Scientist: The target is a transcription regulator AsnC/Lrp ligand binding domain-containing protein from the PVC group.

Target sequence: MDPLLQVLKARARESVDDLAALLNVTPDEVRTRMADYERRGVIRGYRAVLDEDEAAENKVVAIIEVKVTPEREGGFNHIAHRVCRFPEVVSAYLVSGQADLLLFIEGTDLRTVARFVSEKLSVIPGVTATATSFMLKTYKSHGFLMDAPDERERLSVSP

Starting minibinder: GRRVKVSLFAFDPDSDDEPELVFQVEIDDDDGPAALSAALDEIYDFAEENGLNPYFRIEIEKQ

The predicted pose of the binder on its target:
């Protein structure tokens, strides 16, 4: 894998000049290669990985296992593509095991997740079963640790 | 129509662990989304009234 992509996977906020220095290439070469990866769709986007508790984001994340009976005309890909169009779906995977698709859903509350399941997911022809679990706490996401126990302990002794 | 059946199971997989609460919902192909929505509303009402949120799992299966 291109070392530029390896660095960007871990630290996408580095300046062009810092990337160039790290990779021992010119800044113009970095700009050209990044633009090419974006144009070709090798890089799909950039986003911050947040500690949702510290960012005070009020949302519910549900993990939904979906069983699918492929129809002759529908297939797995048809159902997967249909599901991916819903804005509530932040990730969707084809998985091995008892379930066929694994979905990560975001909503403002538990009822929003329920409405997605009843009104959008369960109505899709070929969806035969779903199992919904709720994400209770994120300890690590995309390689970033979220918990800082020592810092919490110091703050609680503050007065 | 109505044929939405809801069962609650307290699964105890090990003596060292707390039981897992699972709501199992059975629906027919003839059931519309409104029947499923009503069943889910009842589950979520029950969970809220009994302080279960969000410590449960919901399984839905078409017959």
């Amino acid at each position: 894998m291109d070392p530029l992509l390896q660095v960007l996977k871990a630290r996408a906020r580095e300046s062009v000049d810092d990337l160039a220095a790290l990779l021992n290439v010119t800044p113009d070469e970095v700009r050209t290669r990044m633009a090419d990866y974006e144009r070709r769709g090798v890089i799909r986007g950039y986003r911050a990985v947040l500690d949702e508790d510290e960012a005070a984001e009020n949302k519910v994340v549900a993990i939904i296992e979906v069983k699918v009976t492929p129809e002759r005309e529908g297939g797995f890909n048809h159902i997967a593509h249909r599901v991916c169009r819903f804005p509530e779906v932040v990730s969707a995977y084809l998985v091995s095991g008892q379930a066929d698709l694994l979905l990560f859903i975001e909503g403002t509350d538990l009822r929003t997740v329920a409405r997605f399941v009843s009104e959008k997911l369960s109505v899709i022809p070929g969806v035969t079963a779903t199992a919904t679990s709720f994400m209770l706490k994120t300890y690590k996401s995309h390689g970033f640790l979220m918990d800082a126990p020592d810092e919490r302990e110091r703050l609680s002794v503050s007065p | 129509g109505r044929r939405v059946k809801v069962s609650l199971f307290a699964f105890d997989p090990d003596s060292d662990d707390e039981p897992e609460l699972v709501f199992q919902v059975e629906i027919d192909d003839d059931d519309g989304p409104a029947a499923l929505s009503a069943a889910l509303d009842e589950i979520y009402d029950f969970a809220e009234e009994n302080g279960l949120n969000p410590y449960f799992r919901i399984e839905i299966e078409k017959q």

Colleague: All structures and effects here are computed predictions for the binding interface, not measurements.

Scientist: What happens in the first trial, with binder substitutions Y44L, Y55R and E59K?

Colleague: Together they are predicted to boost binding, and this becomes the parent sequence. In the binder's first helix, Y44 touches target L110, R111, A114 and F134, while the smaller leucine keeps only L110 and R111. Loop position 55 still meets target L136, and position 59, in the third strand, still meets target A131. Leucine may fit more comfortably, but no substitution can take the credit alone.

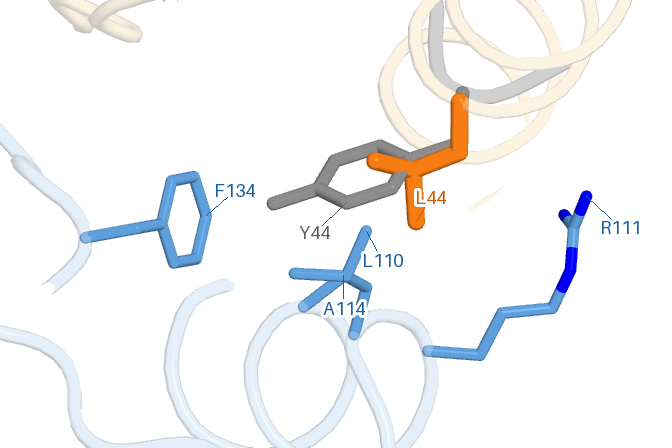
Y44L beside target L110, R111, A114 and F134, with the old side chain gray, the new one orange and target residues blue. In every panel, a dashed line is a polar contact in that particular model; the text counts only contacts that most of the models share.

Scientist: What about I60V, in the third strand?

Colleague: Predicted affinity is about the same, so the parent sequence stays. Both residues hydrogen-bond to target T130 backbone to backbone, a pairing that doesn't need isoleucine's extra carbon.

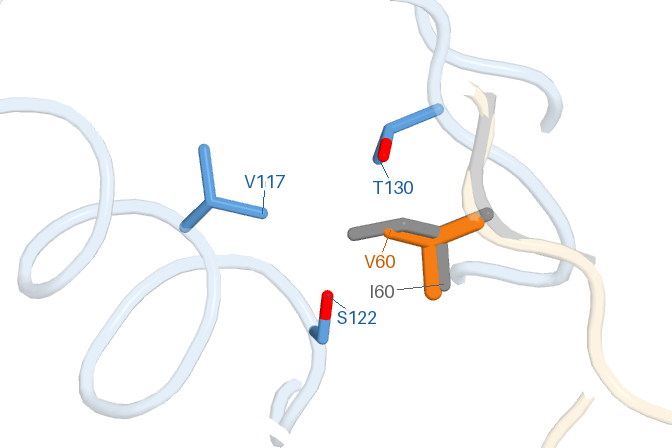
I60V with target V117, S122 and T130.

Scientist: And S37L, in the first helix?

Colleague: It is computed to be neutral and isn't kept. Serine's hydrogen bond to target S118 gives way to leucine's contacts with target A114 and R115, and binder D41 loses its salt bridge to R115. The gains and losses may cancel.

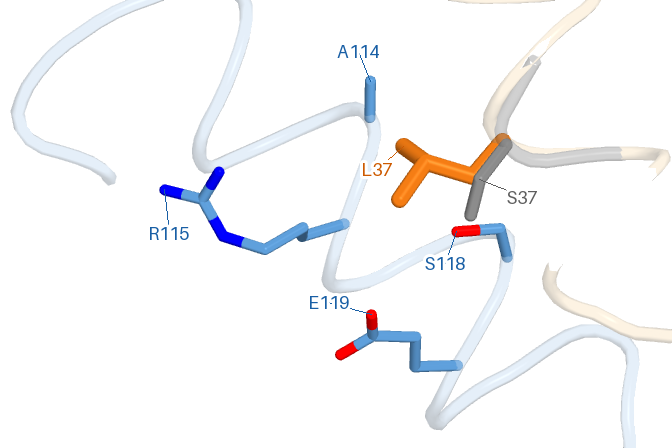
S37L with target A114, R115, S118 and E119.

Scientist: How does P54E do, in the loop?

Colleague: Predicted affinity hardly moves, so proline stays. It lies against target L110, F134 and L136, and glutamate keeps the first two. The proline ring seems dispensable.

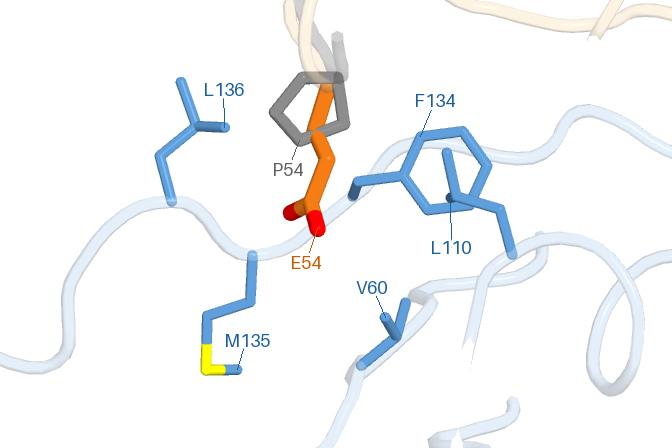
P54E near target L110, F134, M135 and L136.

Scientist: And P54K at the same position?

Colleague: That is computed to be favorable, and it joins the parent sequence. Lysine rests on target L110 and F134, plausibly through its long hydrocarbon stem. Binder L40 gains contact with target V117, and binder D41 gains a backbone hydrogen bond to target R111, while binder R55 slips away from target L136. Glutamate touches the same two residues, so the contacts don't fully explain the difference.

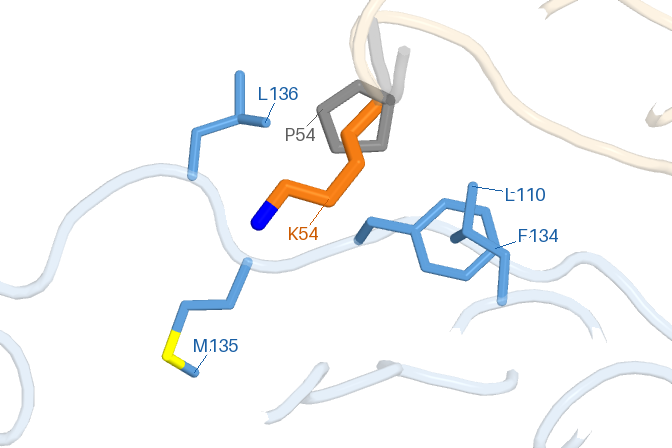
P54K near target L110, F134, M135 and L136.

Scientist: What comes of combining D28S, S37L and L40F?

Colleague: Predicted affinity is lower, and the parent sequence stands. Position 28, in the second strand, has no steady target contact either way. L37 trades serine's hydrogen bond for contact with target A114, R115 and S118, while F40 meets target A114 and V117, as leucine does. Binder D41 loses its salt bridge to R115. Two larger side chains may crowd this face of the helix.

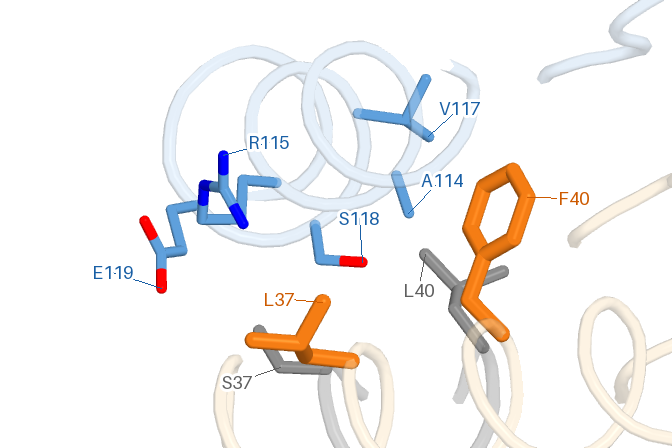
S37L and L40F with target A114, R115, V117, S118 and E119.

Scientist: Suppose S37L and L40F come with K59E instead?

Colleague: This set is predicted to diminish binding too, and is dropped. The helix substitutions make the same contacts as in the previous trial, and binder D41 again loses target R115. E59 still touches target A131, but binder K62 no longer nestles against target T128. The shared helix pair is a suspect, though not isolated.

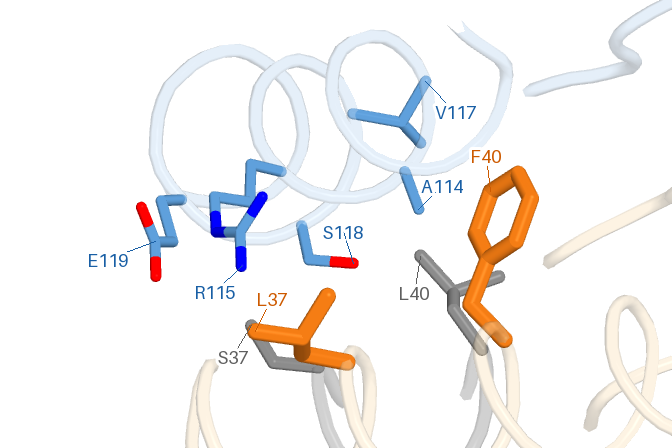
S37L and L40F beside target A114, R115, V117, S118 and E119.

Scientist: How about L40F, K59E and I60V?

Colleague: The trio is computed to be unfavorable and isn't carried forward. All three positions keep their target partners, though binder D41 loses its backbone hydrogen bond to target R111. I60V made little difference earlier, which points toward L40F or K59E.

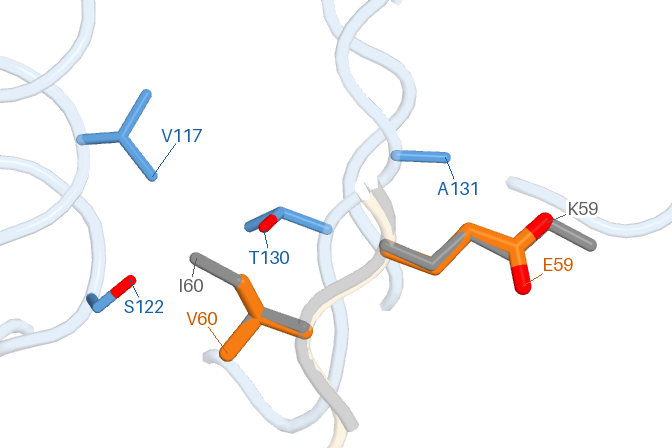
I60V and K59E with target V117, S122, T130 and A131.

Scientist: What does F56Q do, in the third strand?

Colleague: It leaves predicted affinity essentially unchanged, so phenylalanine stays. Glutamine still lies against target F134, suggesting that an aromatic ring isn't essential. Other contacts shuffle: binder I58 gains F134 and binder F11 gains target L136, while binder L40 loses target V117 and binder K54 loses target L110.

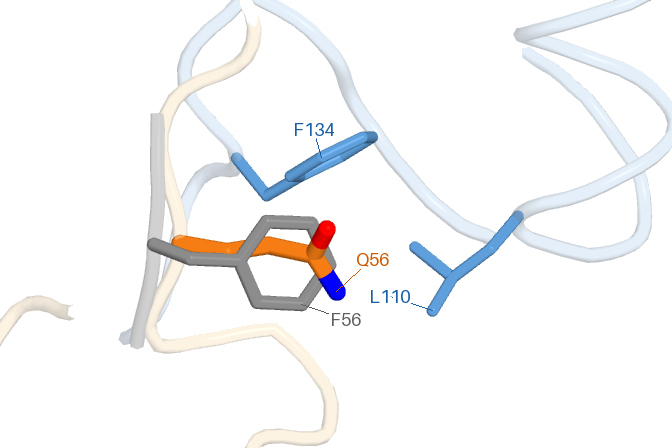
F56Q with target L110 and F134.

Scientist: And F56N, K59Y and I60P, all in that strand?

Colleague: Predicted affinity is far lower, and they are rejected. The original residues meet target F134, A131 and T130, but the variant has no reliable placement, so its contacts are unknown. Proline lacks the backbone amide hydrogen used in strand pairing, making I60P a plausible cause, though the others may contribute.

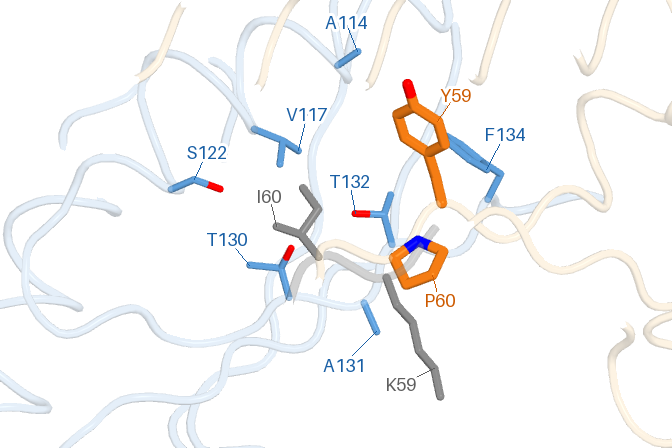
I60P and K59Y, overlaid on the parent sequence's pose, near target V117, T130, A131 and T132.

Scientist: What happens with L44K, K54L and R55E?

Colleague: They are predicted to diminish binding sharply, so the parent sequence holds. Binder L44 and K54 both touch target L110, and R55 only grazes target L136. How the variant would dock is uncertain. Lysine at 44 would put a positive charge beside hydrophobic L110 and the target's positive R111, which could be costly, but this trial can't separate the three.

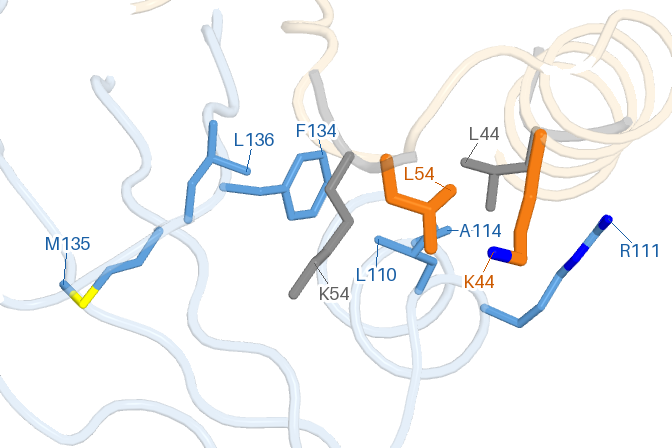
K54L and L44K, overlaid on the parent sequence's pose, near target L110, R111, F134 and L136.

Scientist: And the trial with D45S, R57L and K59E?

Colleague: That combination is computed to be unfavorable and is set aside. In the helix, D45's salt bridge to target R111 becomes a hydrogen bond from serine. In the strand, R57's hydrogen bond to target S133 is lost, with leucine only brushing target T132 and S133, while E59 retains target A131. Binder D41 also loses its bridge to target R115. The thinner polar network may explain the decline.

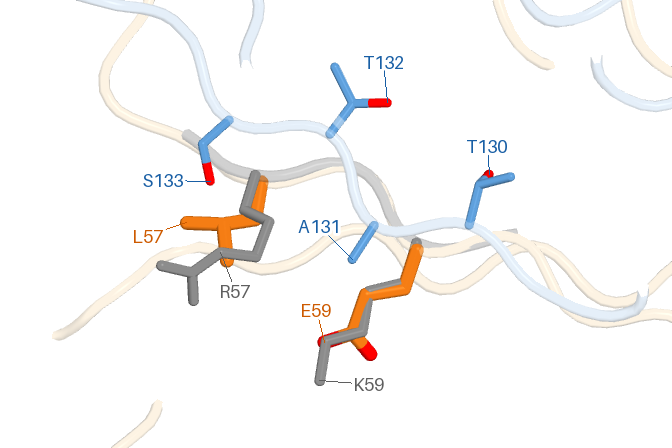
R57L and K59E with target T130, A131, T132 and S133.

Scientist: What about D41T, F56Y and I58A?

Colleague: Predicted affinity is much lower, and none is kept. D41 forms salt bridges with target R111 and R115, whereas threonine scarcely reaches R111. Y56 still meets target F134 and A58 keeps the backbone pairing with target T132, but binder S37 loses its hydrogen bond to target S118. Removing the acid probably matters, and alanine may also leave a gap beside the strand.

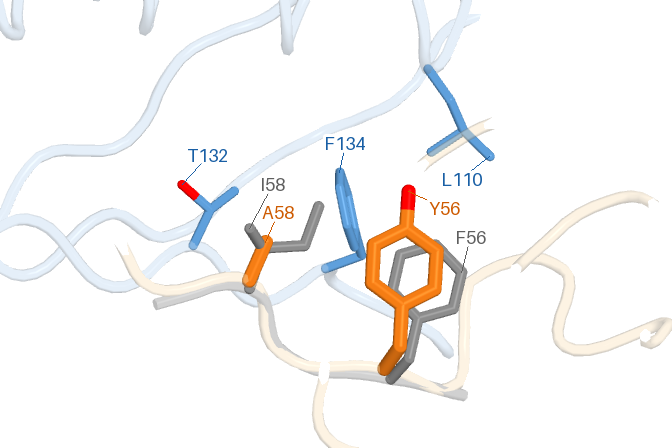
F56Y and I58A with target L110, T132 and F134.

Scientist: How does L40F fare alone?

Colleague: It is predicted to diminish binding, so leucine stays. Phenylalanine keeps target A114 and V117 and adds S118, yet binder D41 loses its backbone hydrogen bond to target R111. The ring may be too bulky between the helices, which could also account for the earlier trials containing it.

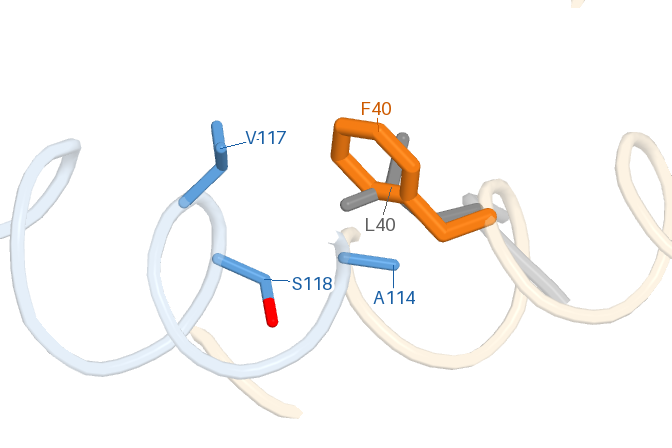
L40F with target A114, V117 and S118.

Scientist: And K54L by itself?

Colleague: The change is computed to be neutral, and lysine remains. Leucine keeps target L110 and F134 and adds L136. A positive charge therefore seems unnecessary, and both residues may simply offer a hydrocarbon surface that fits better than proline's or glutamate's. This also shifts suspicion for the earlier sharp decline toward L44K or R55E.

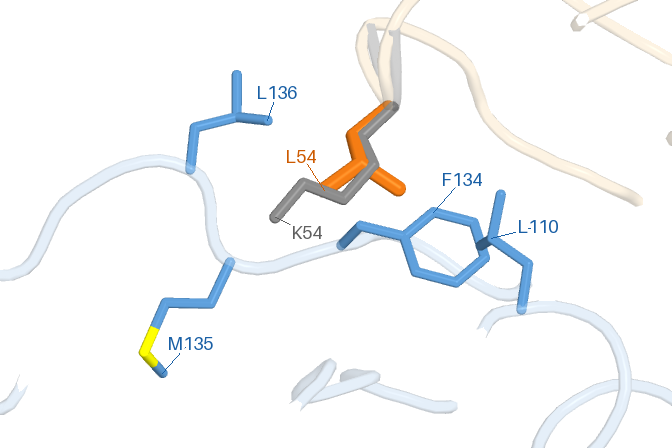
K54L with target L110, F134, M135 and L136.

Scientist: What follows from R57H, I58V and K62F, along the third strand?

Colleague: They are computed to be strongly unfavorable and are discarded. H57 still hydrogen-bonds to target S133, and V58 still pairs with target T132. F62 keeps the backbone pairing with target T128, but merely touches target S122, whose backbone lysine hydrogen-bonds. Binder D41's backbone bond to target R111 also goes. These modest changes don't readily explain so large a drop.

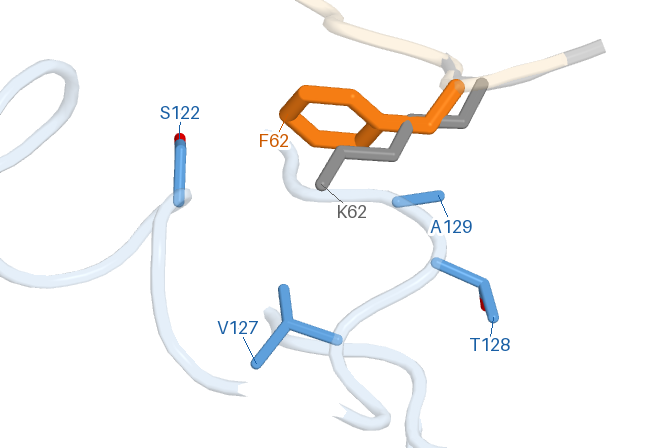
K62F with target S122, V127, T128 and A129.

Scientist: What does L44F do?

Colleague: Predicted affinity is lower, so L44 is retained. Phenylalanine adds target A114 and F134 to L110 and R111, matching the starting tyrosine's contacts, while binder D41 loses its backbone bond to R111. An aromatic ring appears to fit less well than leucine despite touching more, which hints that Y44L helped in the first trial.

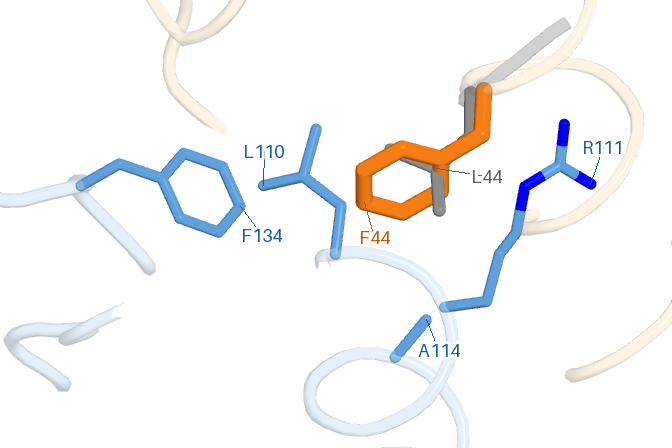
L44F with target L110, R111, A114 and F134.

Scientist: And L40H with R57T and I60H?

Colleague: Those are predicted to diminish binding greatly, leaving the parent sequence in place. H40 keeps target A114 and V117, adds S118 and hydrogen-bonds to A114's backbone, but brings a polar ring into a hydrophobic spot. T57 loses the hydrogen bond to target S133, and H60 keeps the backbone pairing with target T130. Burying histidine may be costly, though the blame can't be assigned to one substitution.

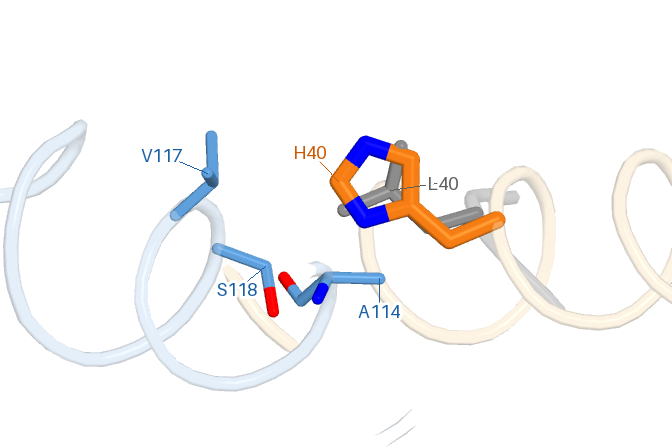
L40H with target A114, V117 and S118.

Scientist: Which design is best overall?

Colleague: The one carrying Y44L, P54K, Y55R and E59K. Its predicted affinity is far higher than the starting design's, and its interface is modelled with confidence.

Final sequence: GRRVKVSLFAFDPDSDDEPELVFQVEIDDDDGPAALSAALDEILDFAEENGLNKRFRIKIEKQ

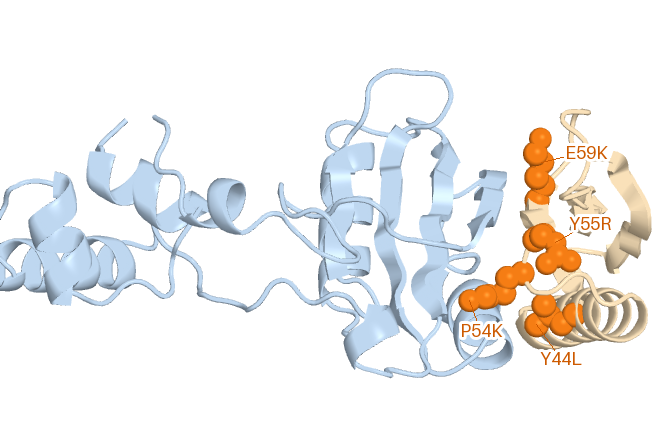
The final complex, with the target pale blue, the binder pale orange and side chains that differ from the start as orange spheres.

Scientist: So what does this target want from a binder?

Colleague: The predictions favor a helix and a strand joined by a loop. On the binder's helix, they favor leucine at 40, against target A114 and V117, and at 44, against target L110 and R111. Acidic D41, D45 and E48 pair with target R111, and D41 also reaches R115. In the loop, position 54 does best with lysine or leucine over target L110 and F134.

The binder's strand pairs its backbone at 58, 60 and 62 with target T132, T130 and T128, while R57 and K62 hydrogen-bond to target S133 and S122. There is room for leucine at 37, glutamine at 56 or valine at 60, each taken singly.

The clearest thing to avoid is phenylalanine at 40 or 44, where extra contacts come with lower predicted affinity. On evidence from combined substitutions only, the predictions also argue against proline in the pairing strand, lysine at 44, histidine at 40, and removing the helix's acids or the strand's hydrogen-bonding side chains.